The target is Putative endolysin protein, and the sequence shown may be one domain of it.

Target sequence: MKHFKLSEFCQSKTAKDHGIDMTPPARVKASLEALVVNVLDPLREAVGKPIAVSSGYRPEKLNELIGGAATSQHSLGQAADINIGGMAPKQVCELIIKLGLPFDQLIMEFGRWTHVSYGPRNRRQVLTAKSVNGRTVYTPGL
Starting nanobody, with both chains numbered sequentially: EVQLVESGGGVVQPGGSLRLSCVASRIIVSKRVMAWYRQTPGNQRDWLATINTEGEIYYADSVKGRFTVSRDNAKNTVYLQMNSLRPEDTALYYCRDQNKLYWGQGTLVTVSS

Modelled complex:
Amino acid sequence: MKHFKLSEFCQSKTAKDHGIDMTPPARVKASLEALVVNVLDPLREAVGKPIAVSSGYRPEKLNELIGGAATSQHSLGQAADINIGGMAPKQVCELIIKLGLPFDQLIMEFGRWTHVSYGPRNRRQVLTAKSVNGRTVYTPGL
Amino acid sequence: EVQLVESGGGVVQPGGSLRLSCVASRIIVSKRVMAWYRQTPGNQRDWLATINTEGEIYYADSVKGRFTVSRDNAKNTVYLQMNSLRPEDTALYYCRDQNKLYWGQGTLVTVSS
Repeated sequence: MKHFKLSEFCQSKTAKDHGIDMTPPARVKASLEALVVNVLDPLREAVGKPIAVSSGYRPEKLNELIGGAATSQHSLGQAADINIGGMAPKQVCELIIKLGLPFDQLIMEFGRWTHVSYGPRNRRQVLTAKSVNGRTVYTPGL
Repeated sequence: EVQLVESGGGVVQPGGSLRLSCVASRIIVSKRVMAWYRQTPGNQRDWLATINTEGEIYYADSVKGRFTVSRDNAKNTVYLQMNSLRPEDTALYYCRDQNKLYWGQGTLVTVSS
């Protein structure tokens, strides 16, 4: 991992406030390293400025507490929610696509951050998440 | 079976230049997102540059202004022109079909006085 520390993906104020252990198991650590090496390090090199990680690994208890999907790739260490200063989330998504970086899912979430995942499925799904009547709705494309 | 064959590596003095080639079989490089990487022993492969299907080219900060990617569609070949080479550019260089897990065998570049 060239530009990131594992700890950046394993922090949560909510987990701290509820005594939830954020220590990643070995398979989660390996998944986070793969996400960084294949996606985030190249993106960082291309933009030349820091990538903020707002969410990475979510242990099952944390994911349930915050209302995350039971099948969330965050719980597998396969996903991160990111922002880059000076870039809209759509621009971040577009750059990831133009760089041809591998991903399973790439989601512009609520116009506020980019969700990117890397794992064995490698679907290259590009989605937009919106809130409709209090529920998350995913549509293809950006 | 798809193969990517890198060539053009060698030994060169600091400040020198080399041109690497990546010849592809069974894919059309202009219809793929192609990239160059390099690797030193014990380290991860580092991304250097990408040329996408639209012909847009992106570079890592570490090589901007020194390295240039180009593509020859008639020869189904992607090139990496490396100028102003430094000892820290010593590495095994790979090309990759960026959307797939295809790697070549690599070509060694050694920059030393």

Every structure and every verdict on binding given here comes out of a computer model; none has been measured.

What happens when E56N/Y58F/Q98F/N99S enters the starting sequence, the first parent sequence, changing two residues in CDR2 and two in CDR3? The candidate scores far below the parent sequence, which stays in place. In the parent, binder E56 forms a salt bridge with target K98, while Y58 packs on target L95, K98 and L99. The Q98 side chain hydrogen-bonds to the backbone of target L99 and packs on G100, and N99 packs on target R124. The model finds no placement of the candidate that it trusts, so the new contacts can't be read. One likely factor is that N56 has no charge to offer K98, but four mutations arrive together and none can be singled out.

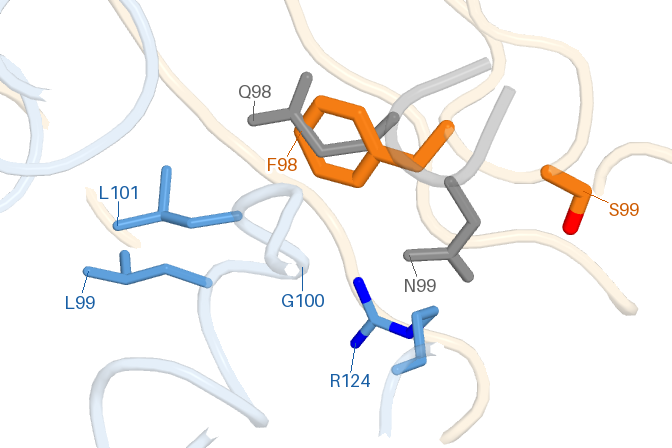
Q98F and N99S near target L99, G100, L101 and R124, with the old side chains gray, the new ones orange, the target's residues blue, and the variant laid onto the earlier pose. The close-ups each come from a single predicted structure, whose polar contacts are dashed; the text counts only contacts that most of the models share.

Does V33T/Y58F/Y59M/N99D, spread over all three CDRs, help or hurt? By the model, this candidate is more likely to bind than the parent sequence, and it becomes the new parent. F58 keeps the packing of Y58 on target L95, K98 and L99. T33 only grazes K98, L99 and G100, where V33 packed on G100, and residue 59 stays at the fringe of target E45 and A46. D99 gives up the contact with target R124. Elsewhere, the unchanged binder residues D61 and S62 gain packing on target G48 and a hydrogen bond to E45. The phenyl ring of F58 probably suits the greasy leucines without needing tyrosine's hydroxyl, though the gain belongs to the set, not to any one mutation.

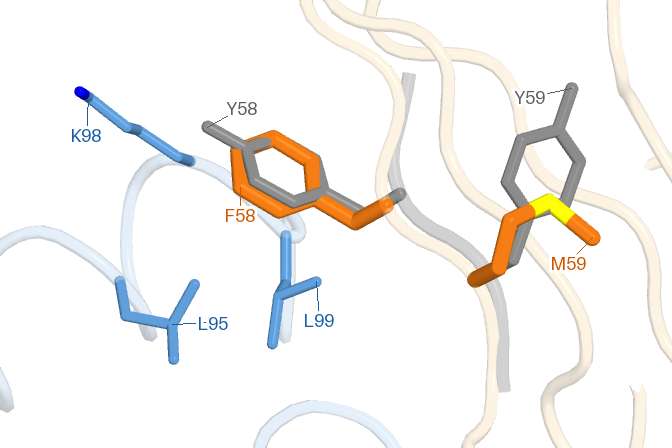
Y58F and Y59M, shown with target L95, K98 and L99.

Can CDR2 absorb four mutations at once, T50N/N52S/E56F/F58I? The set is predicted to be severely damaging, and the parent sequence is kept. Before the change, the T50 side chain hydrogen-bonds to the backbone of target L99 and packs on it, E56 pairs with and leans on K98, N52 lightly touches K98, and F58 covers L95, K98 and L99. Afterward, the model has no reliable pose to show. The likeliest single loss is the charge at position 56, since phenylalanine cannot form a salt bridge with K98, but the mutations are not separated.

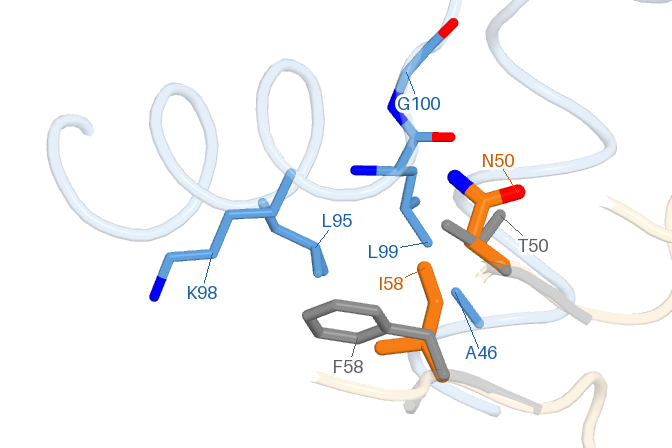
T50N and F58I, laid onto the earlier pose, with target A46, L95, K98, L99 and G100.

What if T33F/T50D/E56K/M59I changes one CDR1 residue and three in CDR2? The complex is predicted to be strongly destabilized, so the parent sequence carries on. T33 and M59 make only slight contacts in the parent, whereas T50 and E56 hold target L99 and K98. No dependable pose emerges for the candidate. E56K probably matters, because it sets a positive charge where the parent has a negative one facing the positive K98. Even so, T50D changes a second contact residue at the same time, so the blame stays shared.

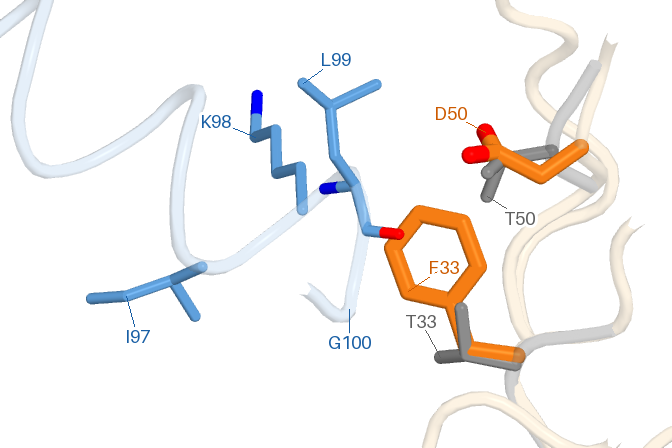
T33F and T50D, laid onto the earlier pose, with target I97, K98, L99 and G100.

How does the parent respond to T33I/M59Y/K100S/L101G, which spans CDR1, CDR2 and CDR3? By the score, the two are about level: the mutations are predicted to be tolerated, but they are not carried forward. I33 packs on target G100, where T33 only brushed K98, L99 and G100. Y59 stays at the edge of target E45 and A46, as M59 did. Binder residues 100 and 101 have no lasting contact with the target in either version. An oily side chain at position 33 seems to find a surface to rest on, yet the score shows no net benefit.

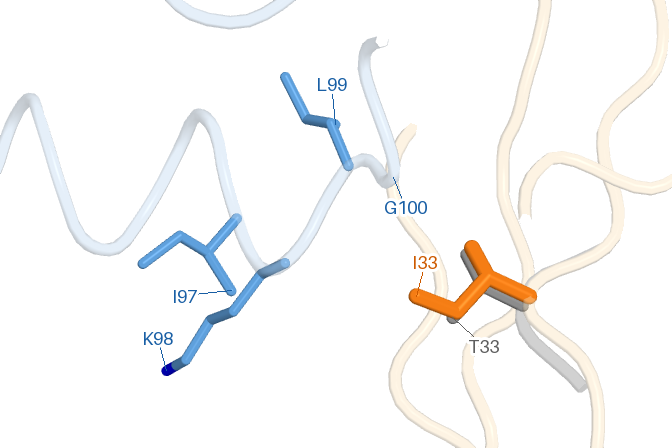
T33I, shown with target I97, K98, L99 and G100.

Does N52S/R96K/K100S/L101G, with one mutation in CDR2 and three in CDR3, change the outcome? This candidate is superior to the parent sequence by the score, and all four mutations are carried forward. The contacts do not explain why. S52 loses the faint touch that N52 had on target K98, and the three CDR3 positions have no steady target contact before or after. E56 no longer packs on K98 but keeps its salt bridge. The improvement may come from something the contacts don't capture, and it can't be assigned to any one of the four.

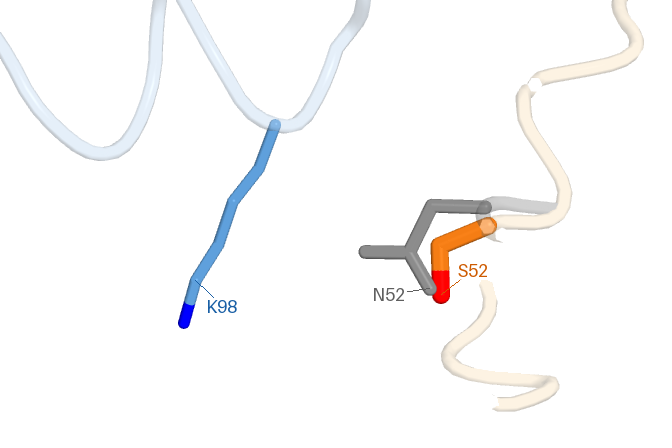
N52S, shown with target K98.

What follows from T33N/T50A/E56P/M59F, again in CDR1 and CDR2? The candidate is far less likely to bind, by the model, and the parent sequence remains. Here the new contacts can be read. N33 packs on target G100, but A50 only grazes L99 and has lost the hydrogen bond to its backbone, while P56 has no steady contact in place of the salt bridge with K98. The rest of the interface shifts too: the framework residue Q44 trades target V37 for M1 and K2, and D61 loses its contacts with E45 and G48. S52 gains a hydrogen bond to the backbone of K98. The simplest inference is that alanine and proline lack the polar and charged groups that held L99 and K98.

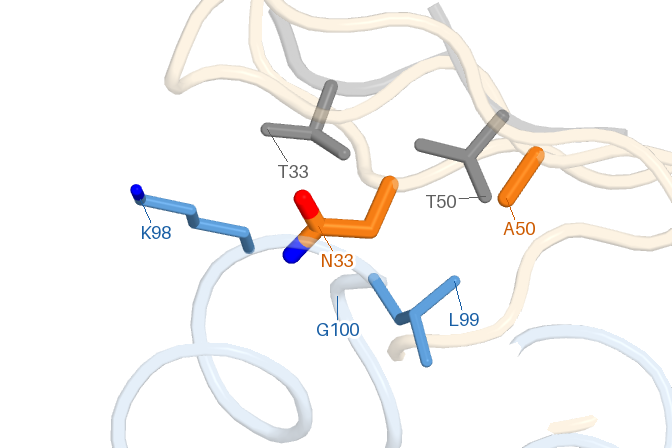
T33N and T50A, shown with target K98, L99 and G100.

How does the complex fare with T33D/T50K/E56Q/F58Y, where position 58 returns to its starting tyrosine? It scores far below the parent sequence, which is retained. The parent's contacts from T50 to target L99, from E56 to K98 and from F58 to L95, K98 and L99 are all put at risk, and no trustworthy pose comes back. Tyrosine packed well here in the starting sequence, so it is an unlikely sole culprit. Glutamine is close to glutamate in size but uncharged, so a lost salt bridge is a reasonable partial explanation.

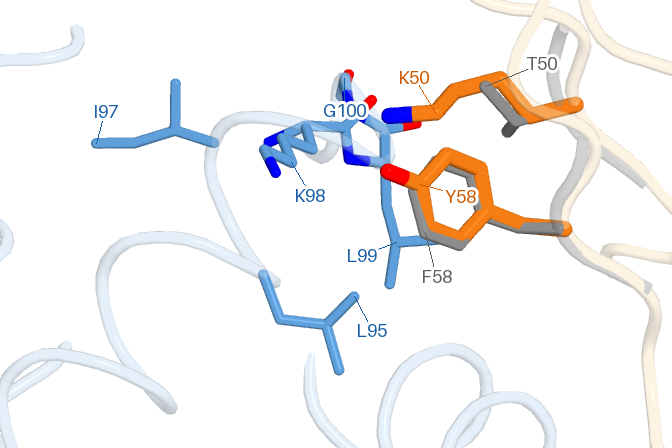
T50K and F58Y, laid onto the earlier pose, with target L95, I97, K98, L99 and G100.

Do the smaller or shorter side chains of T50S/E56D/F58S, joined by T33D, still serve? The set is predicted to destabilize the complex greatly, and nothing is carried forward. S50 keeps a hydroxyl and D56 keeps a negative charge, yet the model still cannot settle on a pose. The most drastic change is at position 58, where small, polar serine replaces the aromatic ring that covered target L95, K98 and L99. That loss of greasy surface is a likely contributor, though not an isolated one.

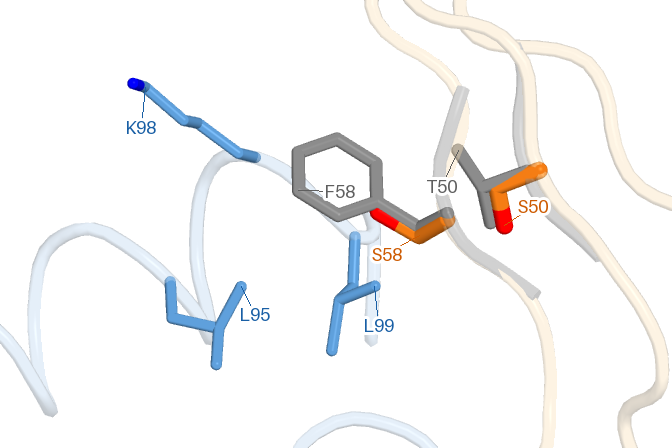
T50S and F58S, laid onto the earlier pose, with target L95, K98 and L99.

Can the parent accept T33V/E54D/K96R/Q98F, which leaves T50, E56 and F58 alone? The answer is a prediction of heavy damage, and the parent sequence stands. E54 and K96 have no steady target contact to lose, T33 touches the target only lightly, and valine was already at position 33 in the starting sequence. That points toward Q98, whose side chain hydrogen-bonds to the backbone of target L99 and packs on G100. Phenylalanine cannot make that hydrogen bond through its side chain. The candidate's pose is too uncertain to confirm this.

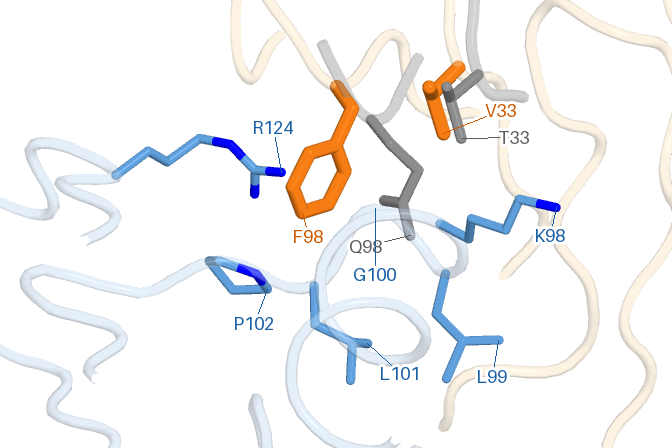
T33V and Q98F, shown with target K98, L99, G100, L101, P102 and R124.

What does T33P/T50G/F58I/Q98E do, with mutations in every CDR? It is far inferior to the parent sequence by the score, and the parent is kept. Three of the main contact residues, T50, F58 and Q98, change together, and no confident pose results. Glycine has no side chain with which to bond to or pack on target L99, which probably costs something, but the other mutations are just as exposed to blame.

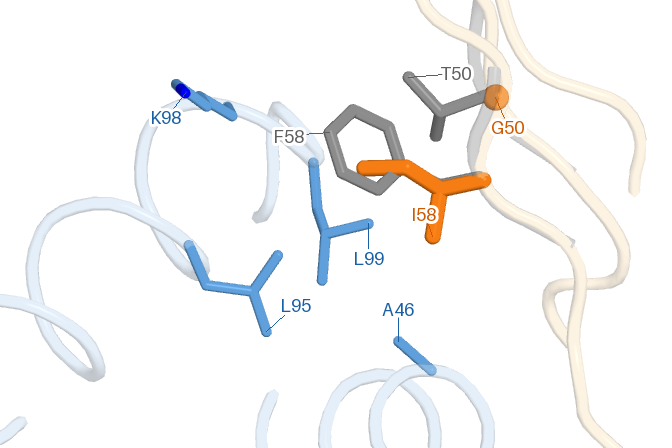
T50G and F58I, laid onto the earlier pose, with target A46, L95, K98 and L99.

Is K31R/T33I/I57L/M59Y, a set of mostly conservative changes in CDR1 and CDR2, acceptable? It is predicted to be disadvantageous, plainly but not drastically, so the parent sequence continues. R31 and L57 make no steady target contact, and neither did K31 and I57. I33 packs on target G100, and Y59 stays at the margin of E45 and A46. The contacts, if anything, look slightly fuller, so they do not account for the lower score.

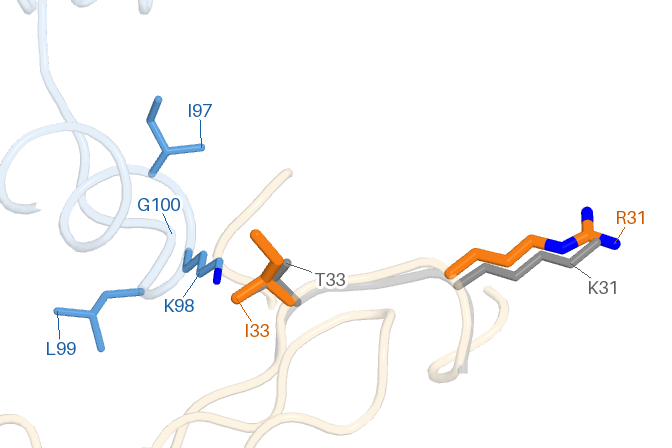
K31R and T33I, shown with target I97, K98, L99 and G100.

Would larger or greasier side chains serve better, as in T50L/E56D/F58W/Q98M? By the model, this candidate is far less likely to bind, and the parent sequence holds. W58 is aromatic and D56 is still negative, but no reliable pose appears. Leucine and methionine cannot supply the side-chain hydrogen bonds that T50 and Q98 make to the backbone of target L99, which may be the main cost. The bulk of tryptophan could also contribute.

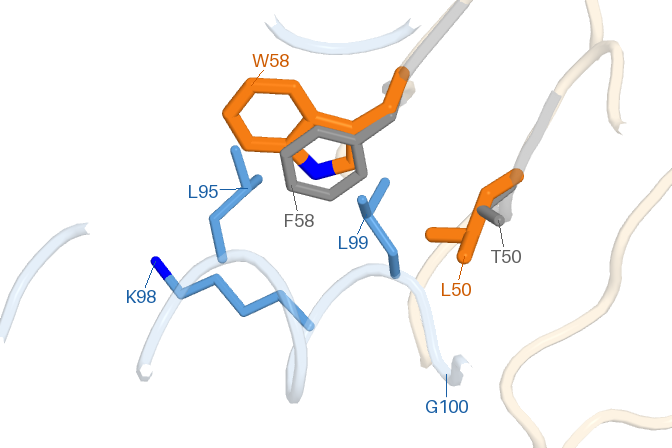
T50L and F58W, laid onto the earlier pose, with target L95, K98, L99 and G100.

What happens with T33I/T50A/F58G/Q98D, when E56 is left in place? The complex is predicted to be strongly destabilized, and the parent sequence is unchanged. Isoleucine at position 33 was tolerated in one earlier set, so the trouble more likely lies among the other three. Glycine removes the whole ring that packed on target L95, K98 and L99, a plausible large loss. With no confident pose, the shares cannot be divided.

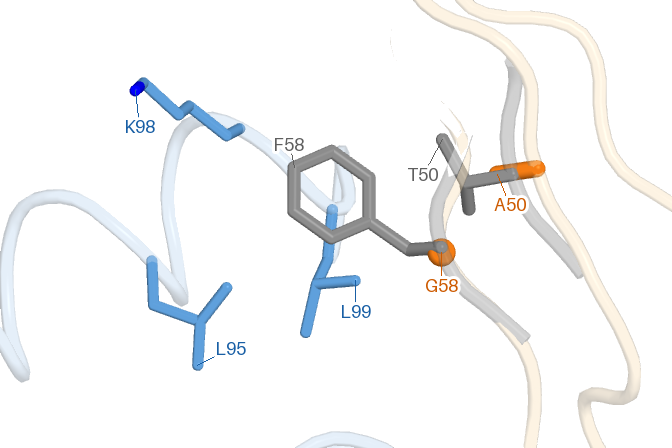
T50A and F58G, laid onto the earlier pose, with target L95, K98 and L99.

And T33L/T50V/F58I/Q98H, which also spares E56? It scores far below the parent sequence and is not adopted. Valine is close to threonine in size but has no hydroxyl, so it cannot make the side-chain hydrogen bond to the backbone of target L99. That is a likely part of the problem, alongside the loss of the aromatic ring at position 58 and the change at Q98. Once more the model offers no firm pose.

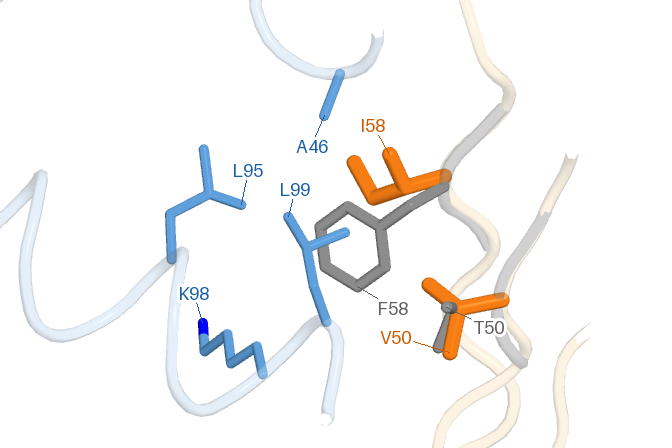
T50V and F58I, laid onto the earlier pose, with target A46, L95, K98 and L99.

The best sequence is therefore the parent that joins V33T/Y58F/Y59M/N99D with N52S/R96K/K100S/L101G. It is predicted to be far superior to the starting sequence, with moderate confidence in its modelled interface.

Best sequence: EVQLVESGGGVVQPGGSLRLSCVASRIIVSKRTMAWYRQTPGNQRDWLATISTEGEIFMADSVKGRFTVSRDNAKNTVYLQMNSLRPEDTALYYCKDQDSGYWGQGTLVTVSS

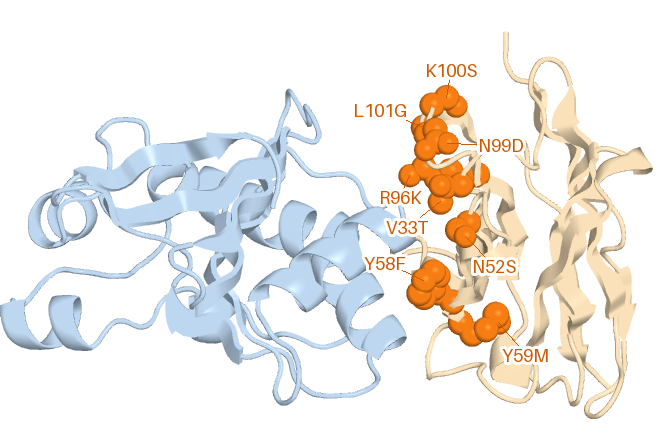
The whole complex, with the target pale blue, the binder pale orange, and the side chains that differ from the start shown as orange spheres.

What does this target want from a binder? The predictions favor a compact set of contacts around target K98, L99 and G100. Position 58 favors a flat aromatic side chain over L95, K98 and L99: phenylalanine sits in the best sequence and tyrosine packed the same way at the start, while isoleucine, serine and glycine appear only in failing sets. Tryptophan also failed, in company. Position 56 favors glutamate, whose negative charge meets K98; uncharged or positive replacements all came in losing sets, and so did the shorter aspartate. Position 50 favors threonine, and position 98 favors glutamine, each using its side chain to bond to the backbone of L99. Every replacement tried at either position belonged to a far worse candidate, though never alone.

Framework residues matter as well. Q44 reaches target M1, V37 and D41, W47 packs on P42, E45, A46 and L99, and A60, D61 and S62 gather around E45. None of these was mutated, so the predictions favor keeping them without proving them essential.

Position 33 is more forgiving, since valine, threonine and isoleucine all appear in sequences with a confident pose, but filling it with more greasy surface brought no clear gain. CDR3 positions 96, 100 and 101 lack steady target contact and accept lysine, serine and glycine in the best sequence. What the predictions advise against is losing the negative charge at 56, the aromatic ring at 58 or the polar side chains at 50 and 98, and above all changing several of these together. Testing them one at a time would show which matters most.